Client: The target is a MafI family immunity protein from Actinomycetes, possibly just one domain of it. The site combines its N-terminal loop with a helical surface, and the binder is a nanobody.

Target sequence: MYWTEDRRRFQRLVEALSGRADAQAEAEIGAPLDPRLADSVVDVMAGEEQLGLDTLCVNVLDYRVRLTGEEYAAITDLAGRWDLDVRVIDGLKELVISDDASE

Starting nanobody: QLQLVESGGGLVQAGGSLRLSCTASGSIGDAGWFRQGPGKEREFVAVIIRDGGSTYYVDSVKGRFTISRDNAKNTLYLQMNSLKSEDTAVYYCAAQDGADPNNEYWGKGTRVTVSS

The two are predicted to dock like this:
Amino acid sequence: MYWTEDRRRFQRLVEALSGRADAQAEAEIGAPLDPRLADSVVDVMAGEEQLGLDTLCVNVLDYRVRLTGEEYAAITDLAGRWDLDVRVIDGLKELVISDDASE
Amino acid sequence: QLQLVESGGGLVQAGGSLRLSCTASGSIGDAGWFRQGPGKEREFVAVIIRDGGSTYYVDSVKGRFTISRDNAKNTLYLQMNSLKSEDTAVYYCAAQDGADPNNEYWGKGTRVTVSS
């Protein structure tokens, strides 16, 4: 079966993150985020799940994409299912949107 | 059971164009084109997502191929431009059932031969 639940979850995650690059980060890098996220979907669809997820995490960090708790949880769960190194996802914790007020 | 029937394959000169069609017997969810070249494993070519209509392409076809769909006709298309000999393959349509995304169906394939 080509369209597994995990691959669909990854594709939906990429769609949710599209258009959400930090404007300054995108200008500094000099290349748009969204084509790079699409490349991660292609990697996953081609059976390179670890590569696709690892590349997603690197781009989220580089483009300073803010994550919801649900988005971070999806990344963490897929990392576990696809045996991605937890050190890659630990760096993402600082991008998670806090629901707490800054008091 | 969803039925998928591909058409539009044939022999074409390098640099030429072909348009493949895939007609489904019912509603389809996410859908895509795959291909198997001589002596190779089947590979992903392009996918179009039902929700939002996002498209994804393997690098070797980006800028040359365009996937599209017409939901009223339950039909998936692949416009192939600037064809190369390495595009020679049997092209398969595949789709999730629109009513049950756990069901996945494949067409029998249509042959594309690109001559130099």
């Amino acid at each position: 079966m080509y369209w597994t639940e995990d691959r669909r979850r990854f594709q939906r995650l990429v769609e949710a993150l599209s258009g959400r690059a930090d404007a300054q980060a995108e200008a500094e890098i000099g290349a748009p985020l969204d084509p790079r996220l699409a490349d991660s979907v292609v990697d996953v669809m081609a059976g390179e799940e670890q590569l696709g997820l690892d590349t997603l995490c690197v781009n989220v960090l580089d483009y300073r994409v803010r994550l919801t708790g649900e988005e971070y949880a999806a990344i963490t769960d897929l990392a576990g299912r696809w045996d991605l190194d937890v050190r890659v996802i630990d760096g993402l914790k600082e991008l998670v949107i806090s629901d707490d007020a800054s008091e | 059971q969803l039925q998928l029937v591909e058409s539009g394959g044939g022999l074409v000169q390098a640099g030429g164009s072909l348009r493949l069609s895939c007609t489904a017997s019912g509603s389809i969810g996410d859908a895509g084109w795959f291909r198997q070249g001589p002596g190779k494993e089947r590979e992903f070519v392009a996918v179009i997502i039902r929700d939002g209509g996002s498209t994804y392409y393997v690098d070797s076809v980006k800028g040359r191929f365009t996937i599209s769909r017409d939901n009223a006709k339950n039909t998936l298309y692949l416009q192939m431009n600037s064809l190369k000999s390495e595009d020679t393959a049997v092209y398969y349509c595949a789709a999730q059932d629109g009513a049950d995304p756990n069901n996945e169906y494949w067409g029998k394939g249509t042959r594309v031969t690109v001559s130099s």

Consultant: The structures and outcomes I describe are computed, not measured, so real binding may differ. Numbering is sequential along each chain rather than an antibody scheme. Every change is in the nanobody, and each variant is compared with the parent sequence, the best design up to that point.

Client: Take Asp30 to Arg, Ala31 to Arg and Ser54 to Gly. Asp30 rests against target Trp3 and forms a salt bridge with target Arg12, Ala31 grazes Trp3, and Ser54 hydrogen-bonds to target Glu15. How do you classify this variant?

Consultant: As strongly affinity-reducing in the prediction, so the parent sequence stays. No reliable bound arrangement emerges. Two new positive charges near target Arg12 may replace attraction with repulsion.

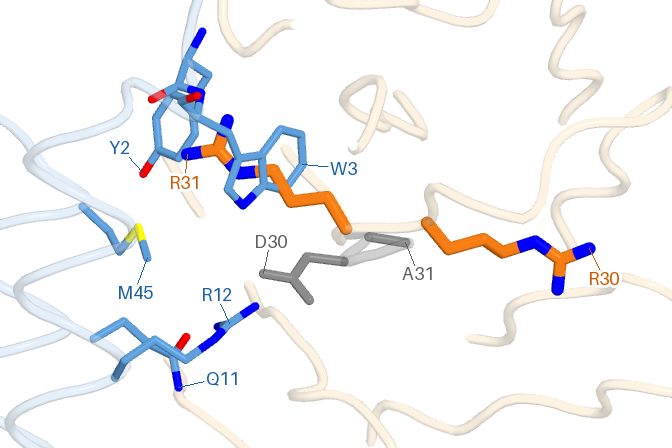
Asp30 to Arg and Ala31 to Arg are overlaid on the parent pose, old side chains gray and new orange, with target residues including Trp3 and Arg12 in blue. In every panel, a dashed line is a polar contact in that particular model; the text counts only contacts that most of the models share.

Client: Imagine Ala31 to Val, Tyr56 to Met and Gln96 to Tyr. Tyr56 lies against target Ala38 and Val41, while Gln96 meets target Trp3, which Ala31 brushes. How would affinity compare?

Consultant: It is predicted to be far lower, with no dependable placement. Losing an aromatic ring on the helical surface, or crowding Trp3, could be responsible.

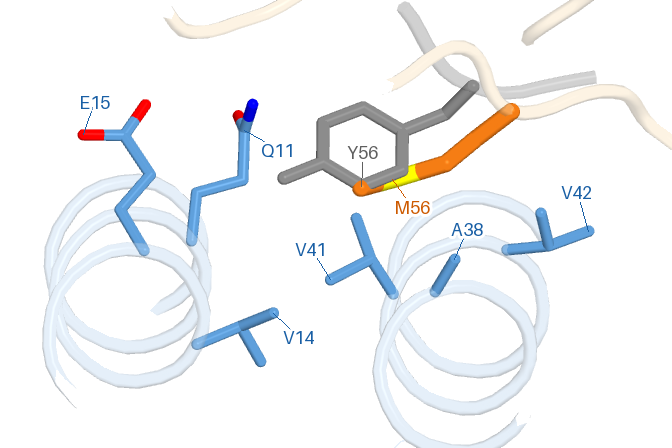
Tyr56 to Met is shown with target Ala38, Val41 and Val42.

Client: Summarise the binding consequence of Ser54 to Gly with Gln96 to Leu. The serine bonds to target Glu15, and the glutamine contacts target Trp3.

Consultant: Greatly enhanced predicted binding, making this the parent sequence. Gly54 gives up the hydrogen bond, and Leu96 still contacts Trp3. Binder Val47 gains target Met45, and binder Tyr56 gains target Val42 and Met45. Fuller hydrophobic packing plausibly explains the gain, though neither change can be credited alone.

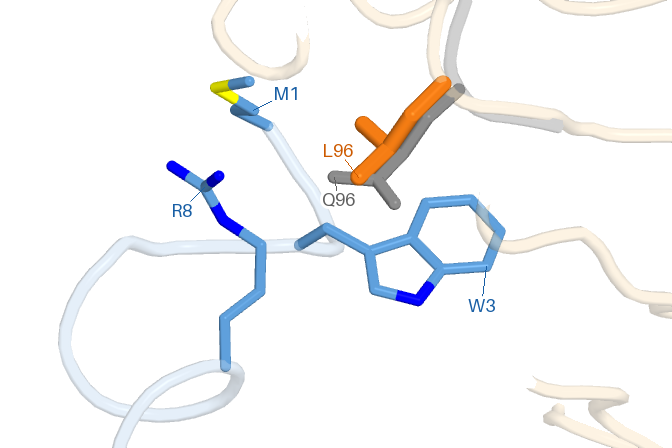
Gln96 to Leu is shown with target Met1, Trp3 and Arg8.

Client: How would you class Leu96 to Glu with Asn102 to Asp? Leu96 sits against target Trp3, and Asn102 hydrogen-bonds to target Arg8.

Consultant: As sharply affinity-reducing in the model, which finds no convincing complex. Burying a carboxylate beside the tryptophan may cost more than any attraction to Arg8 repays.

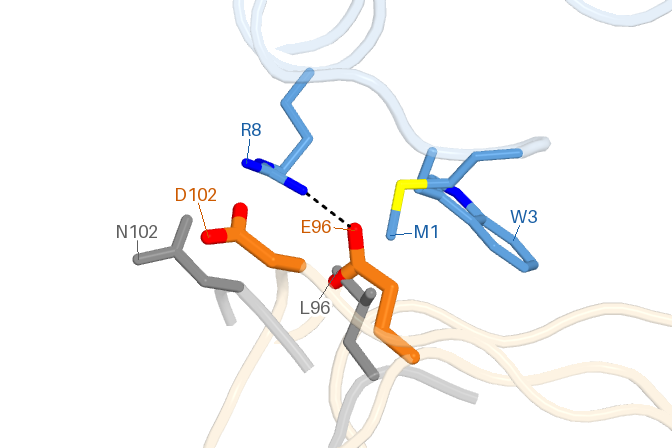
Leu96 to Glu and Asn102 to Asp appear with target Trp3 and Arg8.

Client: Suppose Leu96 to Glu comes with Gly98 to Glu and Pro101 to Ile. Leu96 contacts target Trp3, Gly98 has no lasting partner, and Pro101 makes a backbone hydrogen bond to target Arg8. Where would affinity stand?

Consultant: Expected affinity is much lower, and the pose is uncertain. Glu96 is again a suspect, but it is never changed alone.

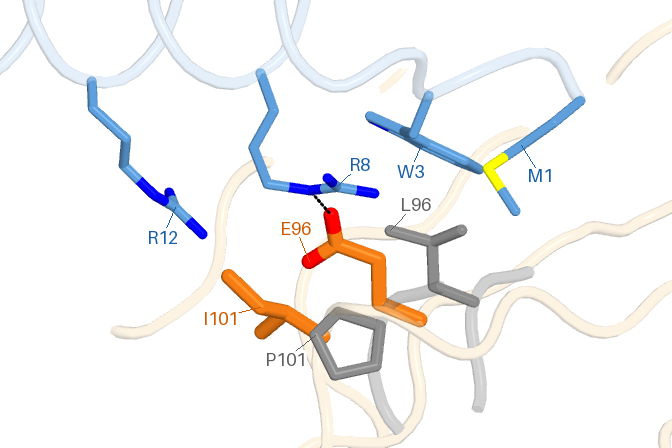
Leu96 to Glu and Pro101 to Ile appear with target Trp3, Arg8 and Arg12.

Client: What follows from Val47 to Tyr, Gly54 to Ala and Glu104 to Leu? Val47 touches target Trp3 and Met45, and Gly54 nothing consistently. Glu104 lies along target Met1, Tyr2 and Trp3, hydrogen-bonding to the backbone of the latter two.

Consultant: Greatly reduced predicted binding, without a trustworthy pose. A leucine side chain cannot make those hydrogen bonds, which may release the target's N-terminal loop. Tyr47 could also be too bulky.

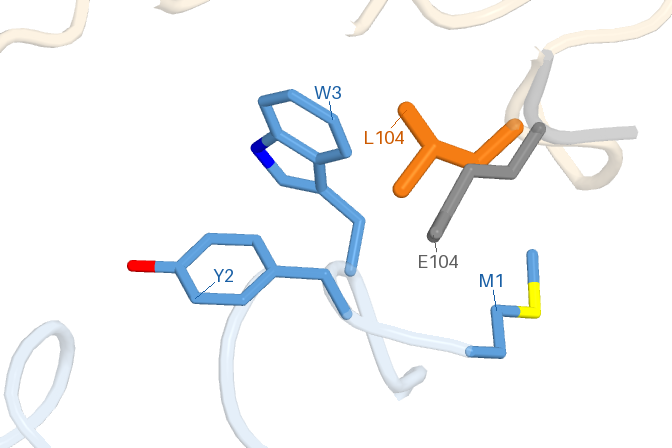
Glu104 to Leu is overlaid on the parent pose beside target Met1, Tyr2 and Trp3.

Client: Classify Tyr56 to Trp, Ala95 to Asn and Leu96 to Tyr. Tyr56 covers target Ala38, Val41, Val42 and Met45. Leu96 contacts target Trp3, which Ala95 only skims.

Consultant: Strongly affinity-reducing, as computed. The nanobody has no clear placement, perhaps because larger rings overfill both contact areas.

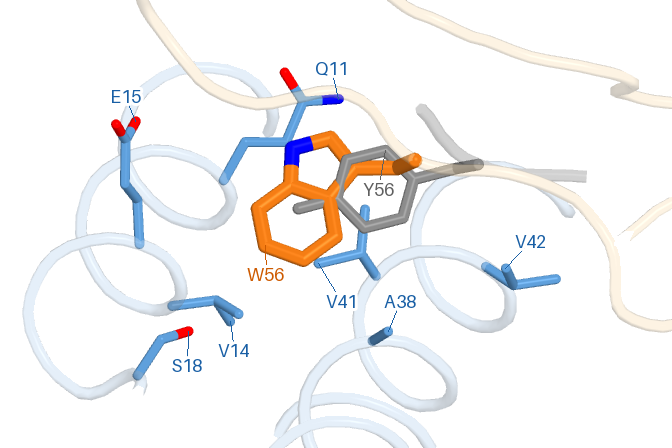
Tyr56 to Trp is shown with target Glu15, Ala38, Val41 and Val42.

Client: Picture Gly52 to Ser, Leu96 to Gln and Asn103 to Lys. Gly52 has no stable contact, Leu96 meets target Trp3, and Asn103 grazes target Met1. How does affinity compare?

Consultant: Predicted affinity is higher, and this becomes the parent sequence. Ser52 hydrogen-bonds to target Glu15, Gln96 contacts Trp3, and Lys103 still only grazes Met1. Binder Val47 loses its Trp3 contact. The new hydroxyl pairing with a carboxylate is a plausible contributor, although the changes are not separated.

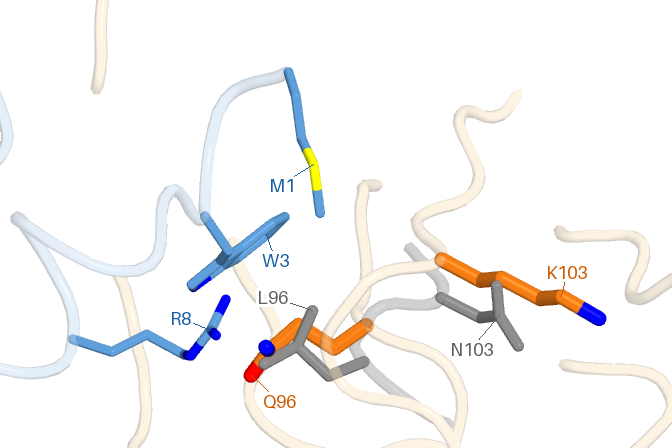
Leu96 to Gln and Asn103 to Lys appear with target Met1, Trp3 and Arg8.

Client: Sum up Asp30 to Lys with Gln96 to Tyr. Both existing residues lean on target Trp3.

Consultant: Modelled binding falls steeply, and no credible complex forms. Lysine may be repelled by target Arg8 and Arg12, while tyrosine may crowd the tryptophan.

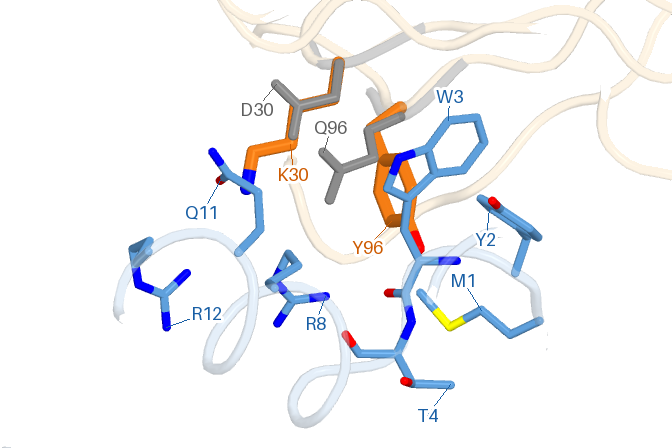
Asp30 to Lys and Gln96 to Tyr are overlaid on the parent pose near target Trp3, Arg8 and Arg12.

Client: Which class fits Ala31 to Trp, Ser52 to Arg and Ala94 to Ile? Ala94 sits against target Trp3, Ala31 brushes it, and Ser52 bonds to target Glu15.

Consultant: Affinity-reducing by a wide predicted margin, with the pose unresolved. Arginine could in principle pair with Glu15, but enlarging both alanines probably leaves too little room for Trp3.

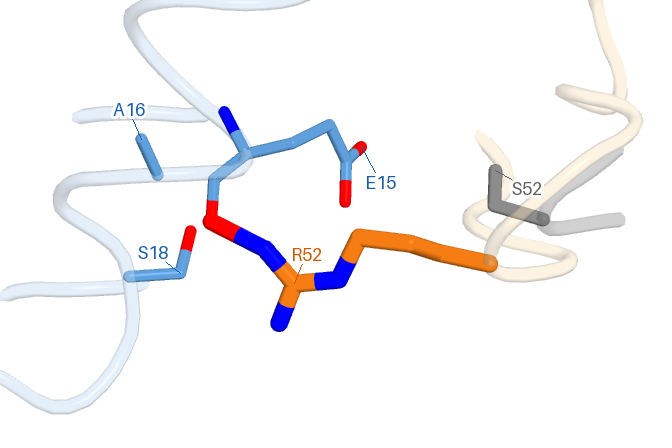
Ser52 to Arg is shown with target Glu15, Ala16 and Ser18.

Client: Imagine Val47 to Tyr, Ala94 to Lys and Glu104 to Asp. Val47 contacts target Met45, Ala94 target Trp3, and Glu104 holds the target's first three residues. What happens to affinity?

Consultant: It is expected to be far lower, with no reliable docking geometry. Aspartate keeps the charge but may not reach the loop's backbone, and the other changes add bulk where space seems limited.

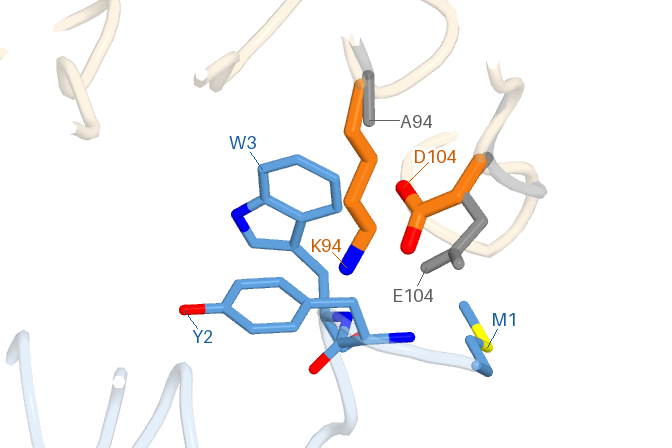
Glu104 to Asp and Ala94 to Lys are overlaid on the parent pose beside target Met1, Tyr2 and Trp3.

Client: What is the consequence of Ala99 to Gly, Pro101 to Ile and Asn102 to Asp? Ala99 has no regular partner, Pro101 has its backbone bond to target Arg8, and Asn102 now lightly touches target Met1 and Arg8.

Consultant: Much reduced binding is predicted. Yet Ile101 keeps the backbone bond and adds packing against Arg8, Asp102 forms a salt bridge with it, and Gly99 stays free. These contacts do not explain the loss. Possibly removing proline and adding glycine makes the binder's loop too flexible.

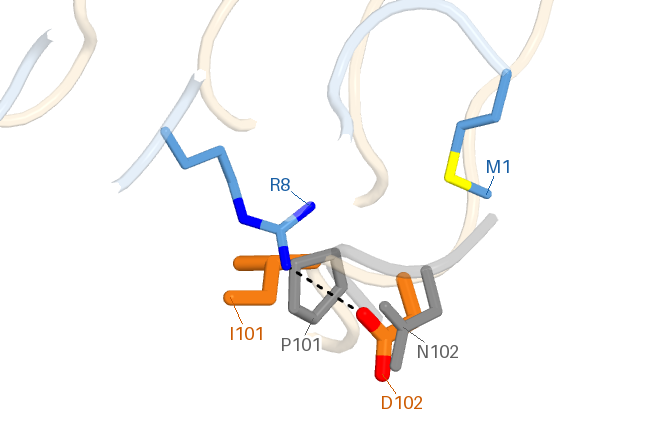
Pro101 to Ile and Asn102 to Asp appear with target Met1 and Arg8.

Client: Classify Ile49 to Ser with Lys103 to Phe. Ile49 rests on target Gln11, and Lys103 just reaches target Met1.

Consultant: Strongly affinity-reducing by prediction, leaving no well-defined pose. Serine may be too small and polar to cover Gln11, though the phenylalanine could share the blame.

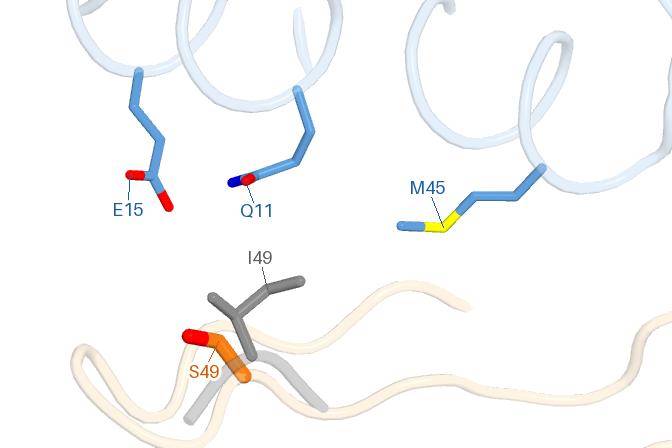
Ile49 to Ser is overlaid on the parent pose near target Gln11, Glu15 and Met45.

Client: Consider Asp30 to Gly, Ser52 to Arg and Glu104 to Ser. On the target, these residues currently engage Trp3, Glu15 and the N-terminal loop, respectively. How would affinity compare?

Consultant: Computed affinity is far lower, and the placement is unreliable. Shortening binder residues 30 and 104 probably strips support from around Trp3.

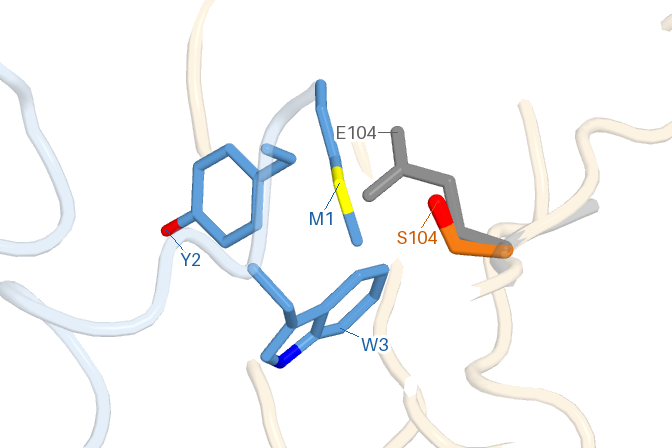
Glu104 to Ser is overlaid on the parent pose beside target Met1, Tyr2 and Trp3.

Client: Summarise Ala94 to Trp with Asn102 to Tyr. Ala94 adjoins target Trp3, while Asn102 skims target Met1 and Arg8.

Consultant: Predicted binding drops heavily, with no convincing bound structure. A large ring at 94 may occupy the space the target's tryptophan needs, consistent with the variants carrying isoleucine or lysine there.

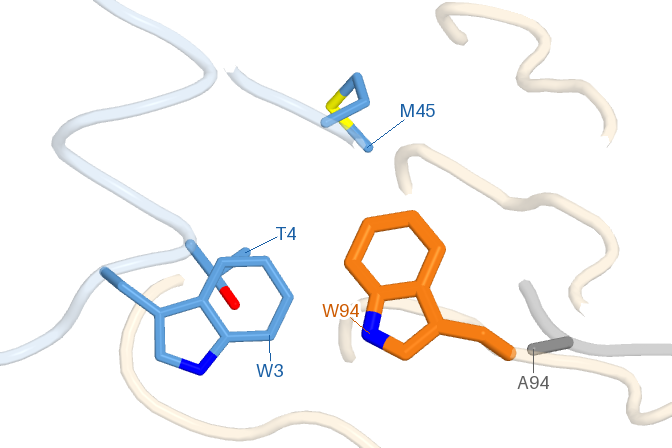
Ala94 to Trp is shown with target Trp3, Thr4 and Met45.

Client: How do you class Val47 to Ile, Tyr56 to Phe and Pro101 to Ala? Val47 touches target Met45, Tyr56 spans target Ala38, Val41, Val42 and Met45, and Pro101 bonds through backbone to target Arg8.

Consultant: As strongly affinity-reducing in the model. Ile47 contacts target Tyr2 and Trp3 instead of Met45, and Phe56 retains only Ala38 and Val41. Ala101 keeps the backbone bond and also nestles against Arg8. Uncovering Val42 and Met45 may be the cost, even though the changes at 47 and 56 are conservative.

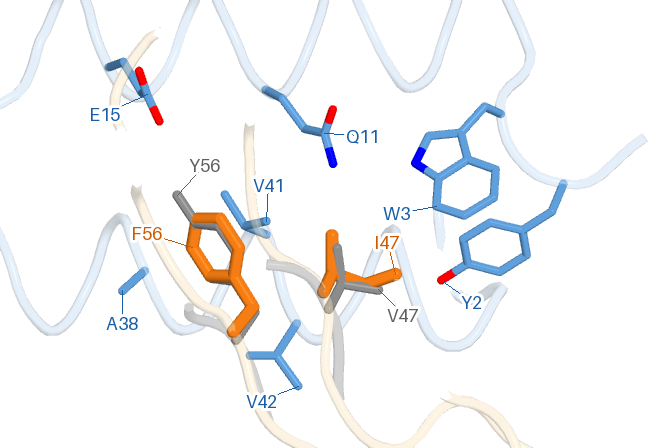
Tyr56 to Phe and Val47 to Ile appear with target Tyr2, Trp3, Ala38, Val41 and Val42.

Client: Imagine Gln96 to Pro with Gly98 to Asp. Gln96 contacts target Trp3, and Gly98 has no persistent contact. How would affinity compare?

Consultant: It is predicted to be much lower. Pro96 touches target Trp3 and Arg8, while Asp98 finds no steady partner. Binder Arg42 gains a backbone hydrogen bond with target Tyr2, and binder Tyr56 bonds to target Glu15 but leaves target Val42. Binder Asp30 and Val47 lose target Trp3 and Met45, respectively, and binder Asp59 approaches the like-charged target Asp39. The interface seems to shift, with lost packing and repulsion outweighing the new bonds.

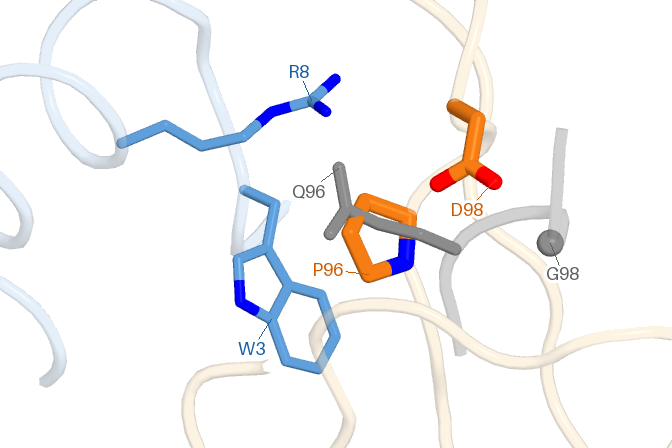
Gln96 to Pro and Gly98 to Asp appear with target Trp3 and Arg8.

Client: Which design ranks highest overall?

Consultant: The one carrying Gly52 to Ser, Ser54 to Gly and Asn103 to Lys, with glutamine at 96 as at the start. Its predicted binding is far better than the starting nanobody's, with moderate confidence in the modelled interface.

Its sequence: QLQLVESGGGLVQAGGSLRLSCTASGSIGDAGWFRQGPGKEREFVAVIIRDSGGTYYVDSVKGRFTISRDNAKNTLYLQMNSLKSEDTAVYYCAAQDGADPNKEYWGKGTRVTVSS

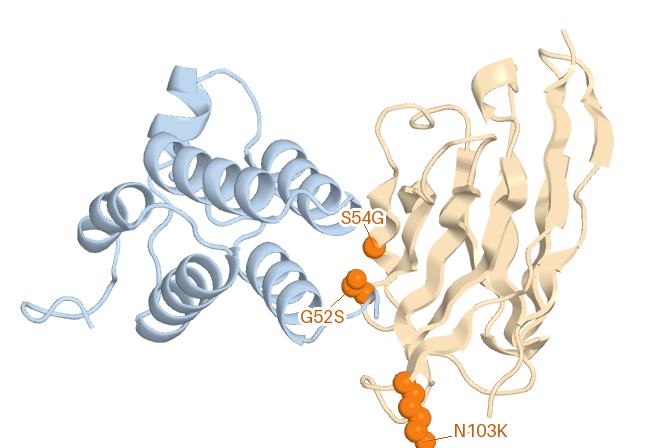
The whole final complex shows the target in pale blue and the binder in pale orange, with side chains that differ from the start as orange spheres.

Client: What does this target want from a binder?

Consultant: The predictions favor a close fit around target Trp3, supplied by binder Asp30, aromatic Phe34, a small Ala94, and glutamine or leucine at 96. Binder Glu104 adds a long carboxylate side chain that reaches the backbone of target Tyr2 and Trp3.

On the helices, they favor hydrophobic cover: binder Tyr56 over target Ala38, Val41, Val42 and Met45, binder Phe44 and Val47 also against Met45, and binder Ile49 against target Gln11. Polar links join binder Ser52 to target Glu15, binder Lys62 to target Asp39, and binder Pro101, through backbone, to target Arg8. Both improved variants have glycine at 54.

Because the changes come in groups, rules for single positions remain inferences. Still, the predictions argue against positive charge at binder position 30, extra bulk at 31, 47 or 94, glutamate, tyrosine or proline at 96, and replacing Tyr56, Pro101 or Glu104. They favor keeping the packing around target Trp3 and Met45 over trading it for extra polar bonds.